Fitting a minibinder to a DinB family protein

How can a small helical protein grip a surface where charged side chains crowd around a few greasy ones? This site, on a DinB family protein from Flavobacteriaceae, mixes lysines and acidic residues with leucine, tyrosine and histidine, so a binder must negotiate shape and charge together. All structures and binding effects described here are computed by prediction, not measured in a laboratory.

The target sequence is: MEKIFDILLKNRKILHDLLQNTPKEDLYKIPEGFNNNIWWNIAHVVVTPQLLVYGLSGLDYTIEEDLINTYRKGTFPEGEPTAQEVEKIAAYLFSTVKHIKLDYDQGRLNVENYKELTTSVNITLTSAEDAIAFSAYHEGIHLGAIRGLQKALAKDR

The starting binder, 90 residues long, is: NKKMSNKELISALETVVSMMTKYIIELRKKQDKGKSTKKDKEILKKLEELFEKILDASEEYKKSGGKDEDLKKKLEELVEEAKEIIAELK

Each variant mutates the binder and is compared with the parent sequence, the best design up to that point.

What happens with Phe51→Lys/Glu59→Lys? Phe51, on the binder's second helix, rests against target His99, while Glu59 forms a salt bridge with target Lys101. The pair is predicted to destabilize the complex severely, and no reliable pose emerges. Losing a ring and adding positive charge near a lysine could both contribute.

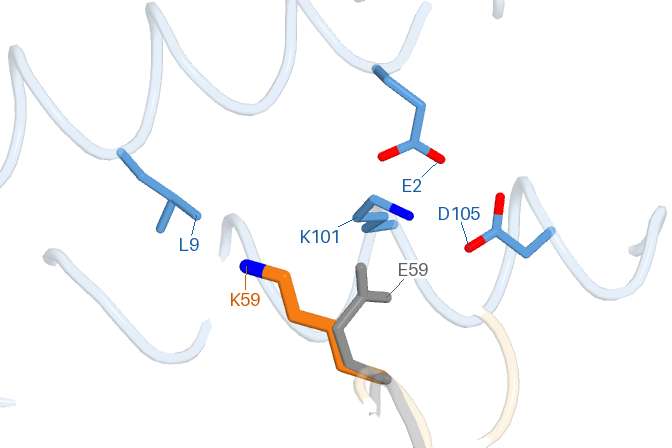
Glu59→Lys overlaid on the parent's pose near target Glu2, Lys101 and Asp105, with the old side chain gray, the new one orange and target residues blue. Each close-up shows one of several predicted models, with close polar atoms joined by dashes; the text follows the consensus of the predictions, so the two can differ.

How does Leu13→Met/Glu59→Gln fare? Leu13, on the first helix, grazes target Leu102 and Gln106, and Glu59 lies near target Glu2 and Asp105 as well as its partner Lys101. Destabilization is predicted. Met13 stays peripheral, and Gln59 touches Lys101 without the salt bridge, but either mutation could be responsible.

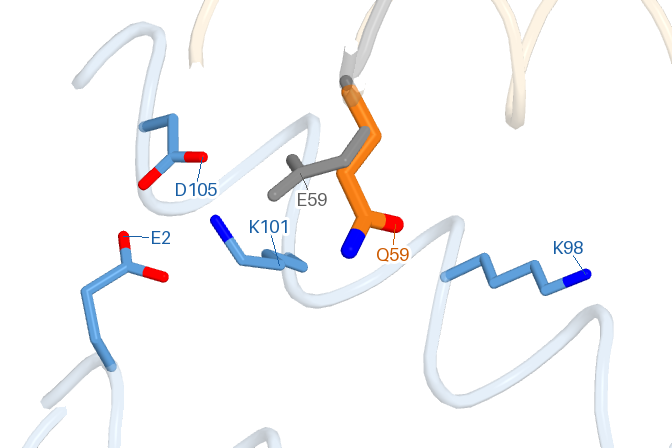
Glu59→Gln beside target Glu2, Lys98, Lys101 and Asp105.

What about Arg28→Leu/Phe51→Gln/Lys62→Glu? Arg28 touches target Glu64 and Lys88 and hydrogen-bonds to Tyr92, Phe51 meets target His99, and Lys62 pairs with target Glu2 and Asp105. The model predicts strong destabilization and cannot place the binder with confidence. An acid facing acids is one plausible cause among several.

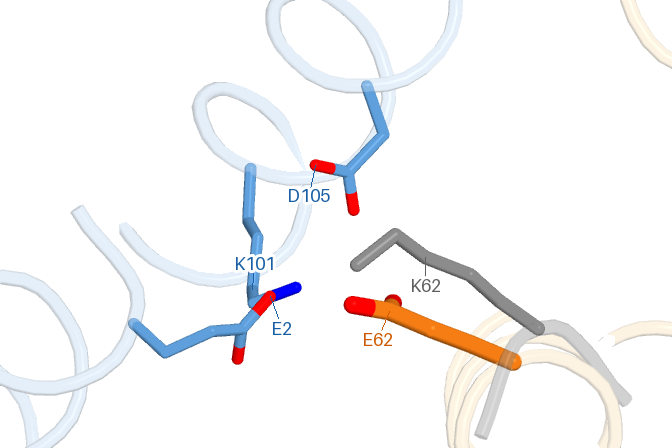
Lys62→Glu overlaid on the parent's pose near target Glu2, Lys101 and Asp105.

Now consider Val17→Ala/Arg28→Lys/Phe51→Leu: what follows? Val17 sits against target His99 and Leu102, Arg28 reaches target Tyr92, and Phe51 shares His99. This variant is predicted to destabilize the complex greatly, leaving its pose uncertain. Each mutation keeps the general chemistry but trims the side chain, so together they may underfill the interface.

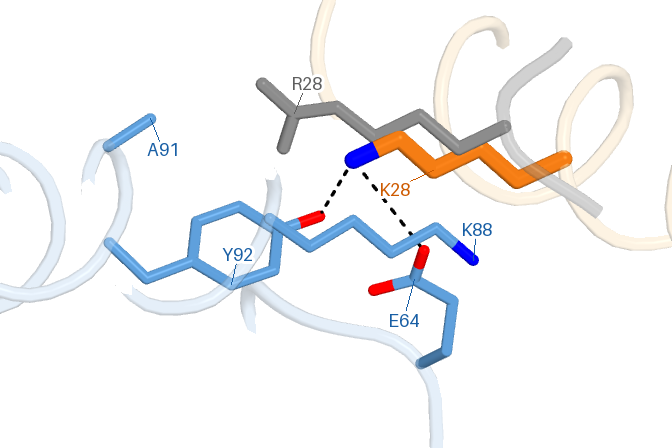
Arg28→Lys with target Glu64, Lys88, Ala91 and Tyr92.

Where does Leu13→Phe/Ile25→Glu lead? Leu13 is at the margin, while Ile25 lies on the target loop at Ile63 and Glu64. A large destabilization is predicted, with no dependable pose. Glu25 would bring negative charge beside Glu64, although the bulkier Phe13 may matter too.

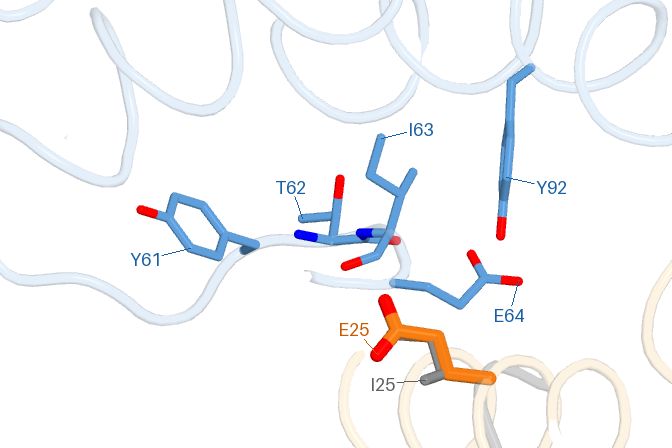
Ile25→Glu overlaid on the parent's pose near target Tyr61, Thr62, Ile63, Glu64 and Tyr92.

What does Asp32→His/Ser58→Ala do? Asp32 forms a salt bridge with target Lys88, close to Glu64, and Ser58 brushes target Leu102. The complex is predicted to be much less stable. His32 makes no lasting contact while Ala58 still brushes Leu102, which points to the lost salt bridge without isolating it.

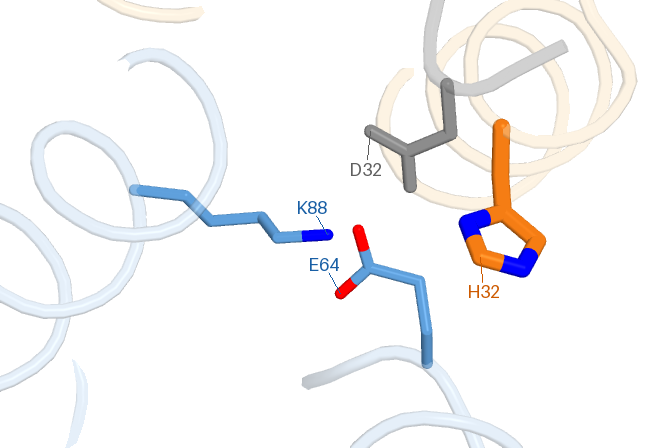
Asp32→His with target Glu64 and Lys88.

And Arg28→Ile/Glu59→Lys? These replace the hydrogen-bond partner of target Tyr92 and the charge partner of target Lys101. Sharp destabilization is predicted, and the binder's placement is unresolved. Isoleucine offers no side-chain hydrogen bond and Lys59 may repel Lys101, though neither effect is tested alone.

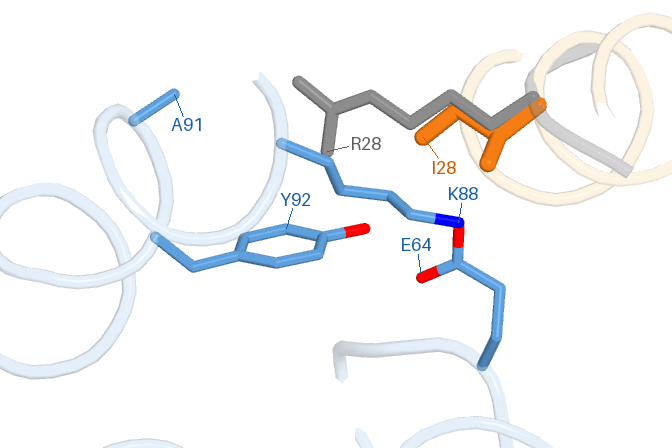
Arg28→Ile overlaid on the parent's pose near target Glu64, Lys88, Ala91 and Tyr92.

What comes of Ser18→Asp/Leu55→Phe? Ser18 has no regular partner, and Leu55 lies against target Lys98 and Leu102. The pair is predicted to stabilize the complex and becomes the parent sequence. Asp18 forms a salt bridge with target Arg108, and Phe55 lies along target Lys98 and Lys101, whose hydrocarbon stems can accommodate a ring. Binder Phe51 gains target Ser95 and Lys98, and binder Glu52 also meets Lys98. These gains apparently outweigh the loss of binder Arg28's contact with Glu64 and hydrogen bond to Tyr92, and of binder Asp56's bridge to Lys98.

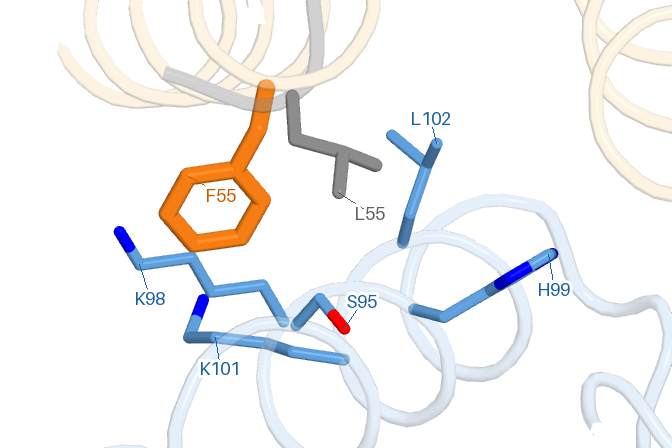
Leu55→Phe among target Ser95, Lys98, His99, Lys101 and Leu102.

How about Glu14→Ser/Ile25→Leu? Glu14 leans on target Arg108, and Ile25 on target Ile63 and Glu64. The prediction is a destabilized complex. Ser14 hydrogen-bonds to Arg108 and Leu25 adds target Thr62, but binder Arg28, Gln31 and Phe51 lose target Lys88, Gln84 and Ser95, respectively. Local gains may come at the expense of the wider fit.

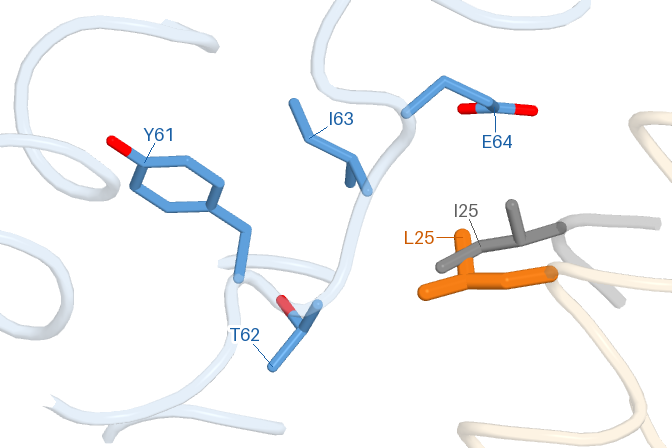
Ile25→Leu beside target Tyr61, Thr62, Ile63 and Glu64.

What results from Glu14→Met/Thr21→Asn/Arg28→Tyr? Along the first helix, Glu14 touches target Arg108, Thr21 meets target Thr62 and His99, and Arg28 rests on target Lys88. Together they are predicted to stabilize the complex, and all are carried into the parent sequence. Met14 spreads across target Leu102, Gln106 and Arg108, Asn21 hydrogen-bonds to the backbone of Thr62, and Tyr28 lies against Lys88 and target Tyr92, while binder Ile25 leaves Glu64. Broader packing and the backbone bond probably help, but their shares are unknown.

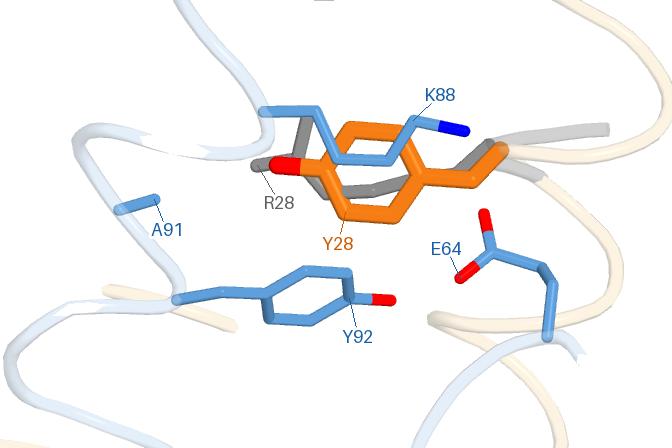
Arg28→Tyr with target Glu64, Lys88, Ala91 and Tyr92.

What of Phe51→Met/Glu52→Lys/Glu59→Asn? Phe51 now touches target Ser95, Lys98, His99 and Leu102, while Glu52 and Glu59 pair with target Lys98 and Lys101. The mutations are predicted to destabilize the complex heavily, with no trustworthy pose. Removing the ring and both acids probably undermines the second helix's hold.

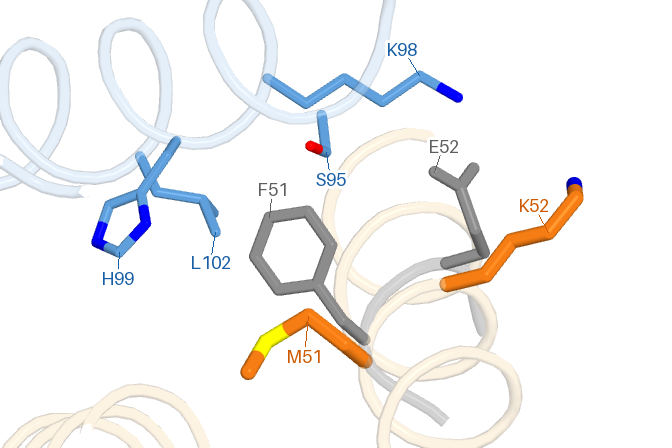
Phe51→Met and Glu52→Lys overlaid on the parent's pose near target Ser95, Lys98, His99 and Leu102.

What is the effect of Lys46→Arg/Glu59→Gln? Lys46 has no steady contact with the target, and Glu59 bridges to target Lys101. Predicted stability is essentially unchanged, so the parent sequence stays. Arg46 also lacks a partner, while Gln59 hydrogen-bonds to target Lys101 and Asp105. Those bonds, absent from the earlier Gln59 variant, may compensate for the salt bridge.

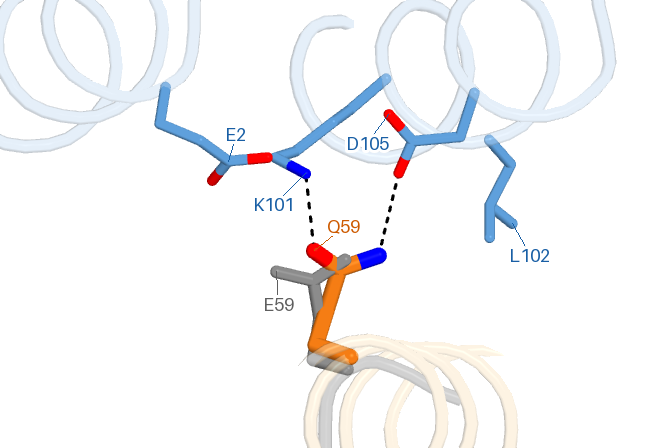
Glu59→Gln with target Glu2, Lys101, Leu102 and Asp105.

How does Val17→Phe/Glu52→Lys/Glu59→Gln turn out? Val17 nestles against target His99 and Leu102, and the glutamates pair with target Lys98 and Lys101. Major destabilization is predicted. The binder shifts, with Phe17 on target Gly140, Gln59 skimming target Ile141 and Lys52 unpartnered. Since Gln59 has just been tolerated, crowding at 17 or charge reversal at 52 is the likelier cause.

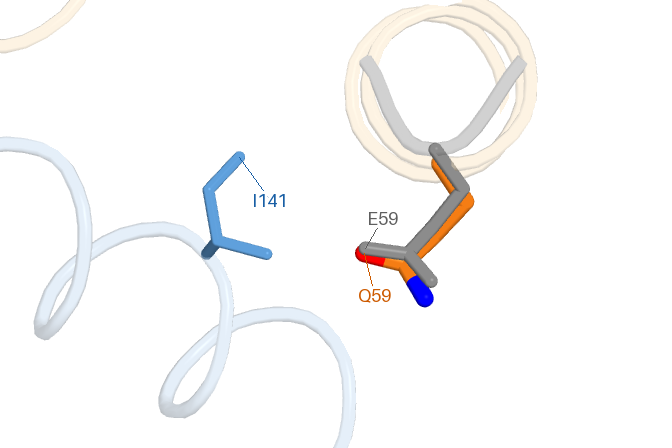
Glu59→Gln near target Ile141, with the parent binder overlaid on the variant's pose.

What follows from Tyr28→Asp/Phe55→Trp/Ser58→Met? Tyr28 contacts target Lys88 and Tyr92, Phe55 covers target Lys98, Lys101 and Leu102, and Ser58 skims Leu102. This set is predicted to destabilize the complex. Asp28 hydrogen-bonds to Tyr92 but sits near target Glu64's like charge. Trp55 keeps the same partners and Met58 presses on Leu102, while binder Val17 loses target His99 and Leu102, perhaps displaced by the added bulk.

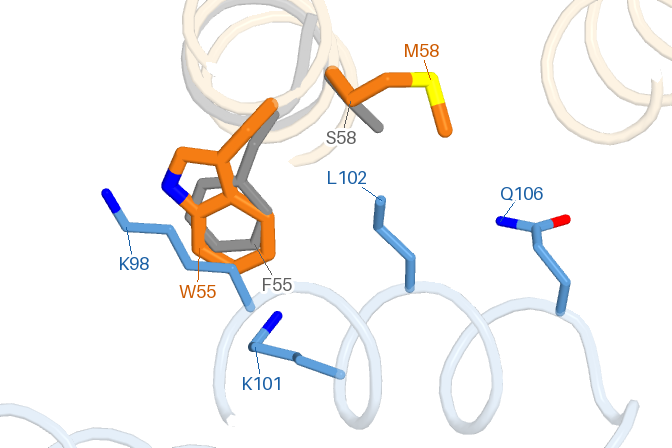
Phe55→Trp and Ser58→Met beside target Lys98, Lys101, Leu102 and Gln106.

What happens with Met14→Leu/Tyr28→Arg/Glu52→Met? Met14 spans target Leu102, Gln106 and Arg108, Tyr28 meets target Lys88 and Tyr92, and Glu52 bridges to target Lys98. A less stable complex is predicted. Leu14 misses Leu102, Arg28 misses Tyr92, and binder Lys62 loses its packing against target Asp105. Met52 touches target Phe94, Ser95 and Lys98, which seemingly cannot offset these losses and the missing salt bridge.

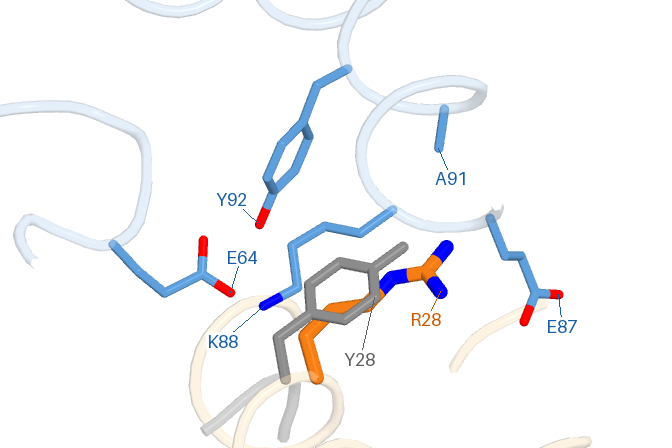
Tyr28→Arg with target Glu64, Glu87, Lys88, Ala91 and Tyr92.

The best design therefore carries Glu14→Met/Ser18→Asp/Thr21→Asn/Arg28→Tyr/Leu55→Phe. It is predicted to form a far more stable complex than the starting binder, with a confidently modelled interface.

Its sequence is: NKKMSNKELISALMTVVDMMNKYIIELYKKQDKGKSTKKDKEILKKLEELFEKIFDASEEYKKSGGKDEDLKKKLEELVEEAKEIIAELK

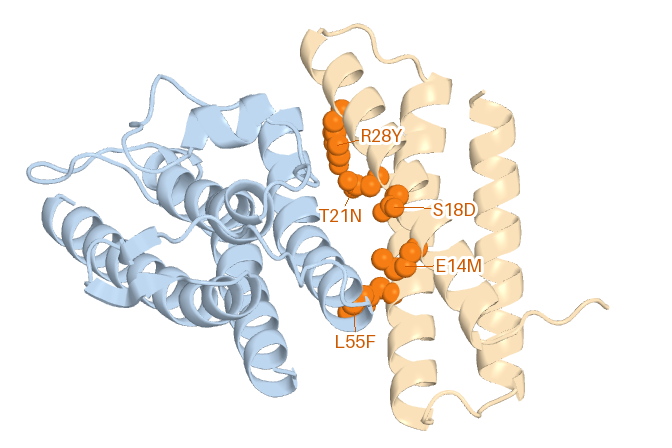
The final complex, with the target pale blue, the binder pale orange and side chains that differ from the start as orange spheres.

So what does this target want? Because the mutations came in groups, the evidence is strongest for combinations. The predictions favor nonpolar cover around target His99 and Leu102, supplied by the binder's Met14, compact Val17, and aromatic Phe51 and Phe55. Further along the first helix, they favor Asn21 for the backbone of target Thr62, Ile25 against that loop, and Tyr28 against target Lys88 and Tyr92.

Around this packing, they favor matched charges: binder Asp18, Asp32 and Glu52 facing target Arg108, Lys88 and Lys98, and binder Lys62 facing target Glu2 and Asp105. Position 59 takes glutamate or, in the later background, glutamine. The predictions argue against lysine at 52 or 59, acids at 25, 28 or 62, giving up Asp32 or the ring at 51, resizing Val17, and enlarging 55 and 58 together.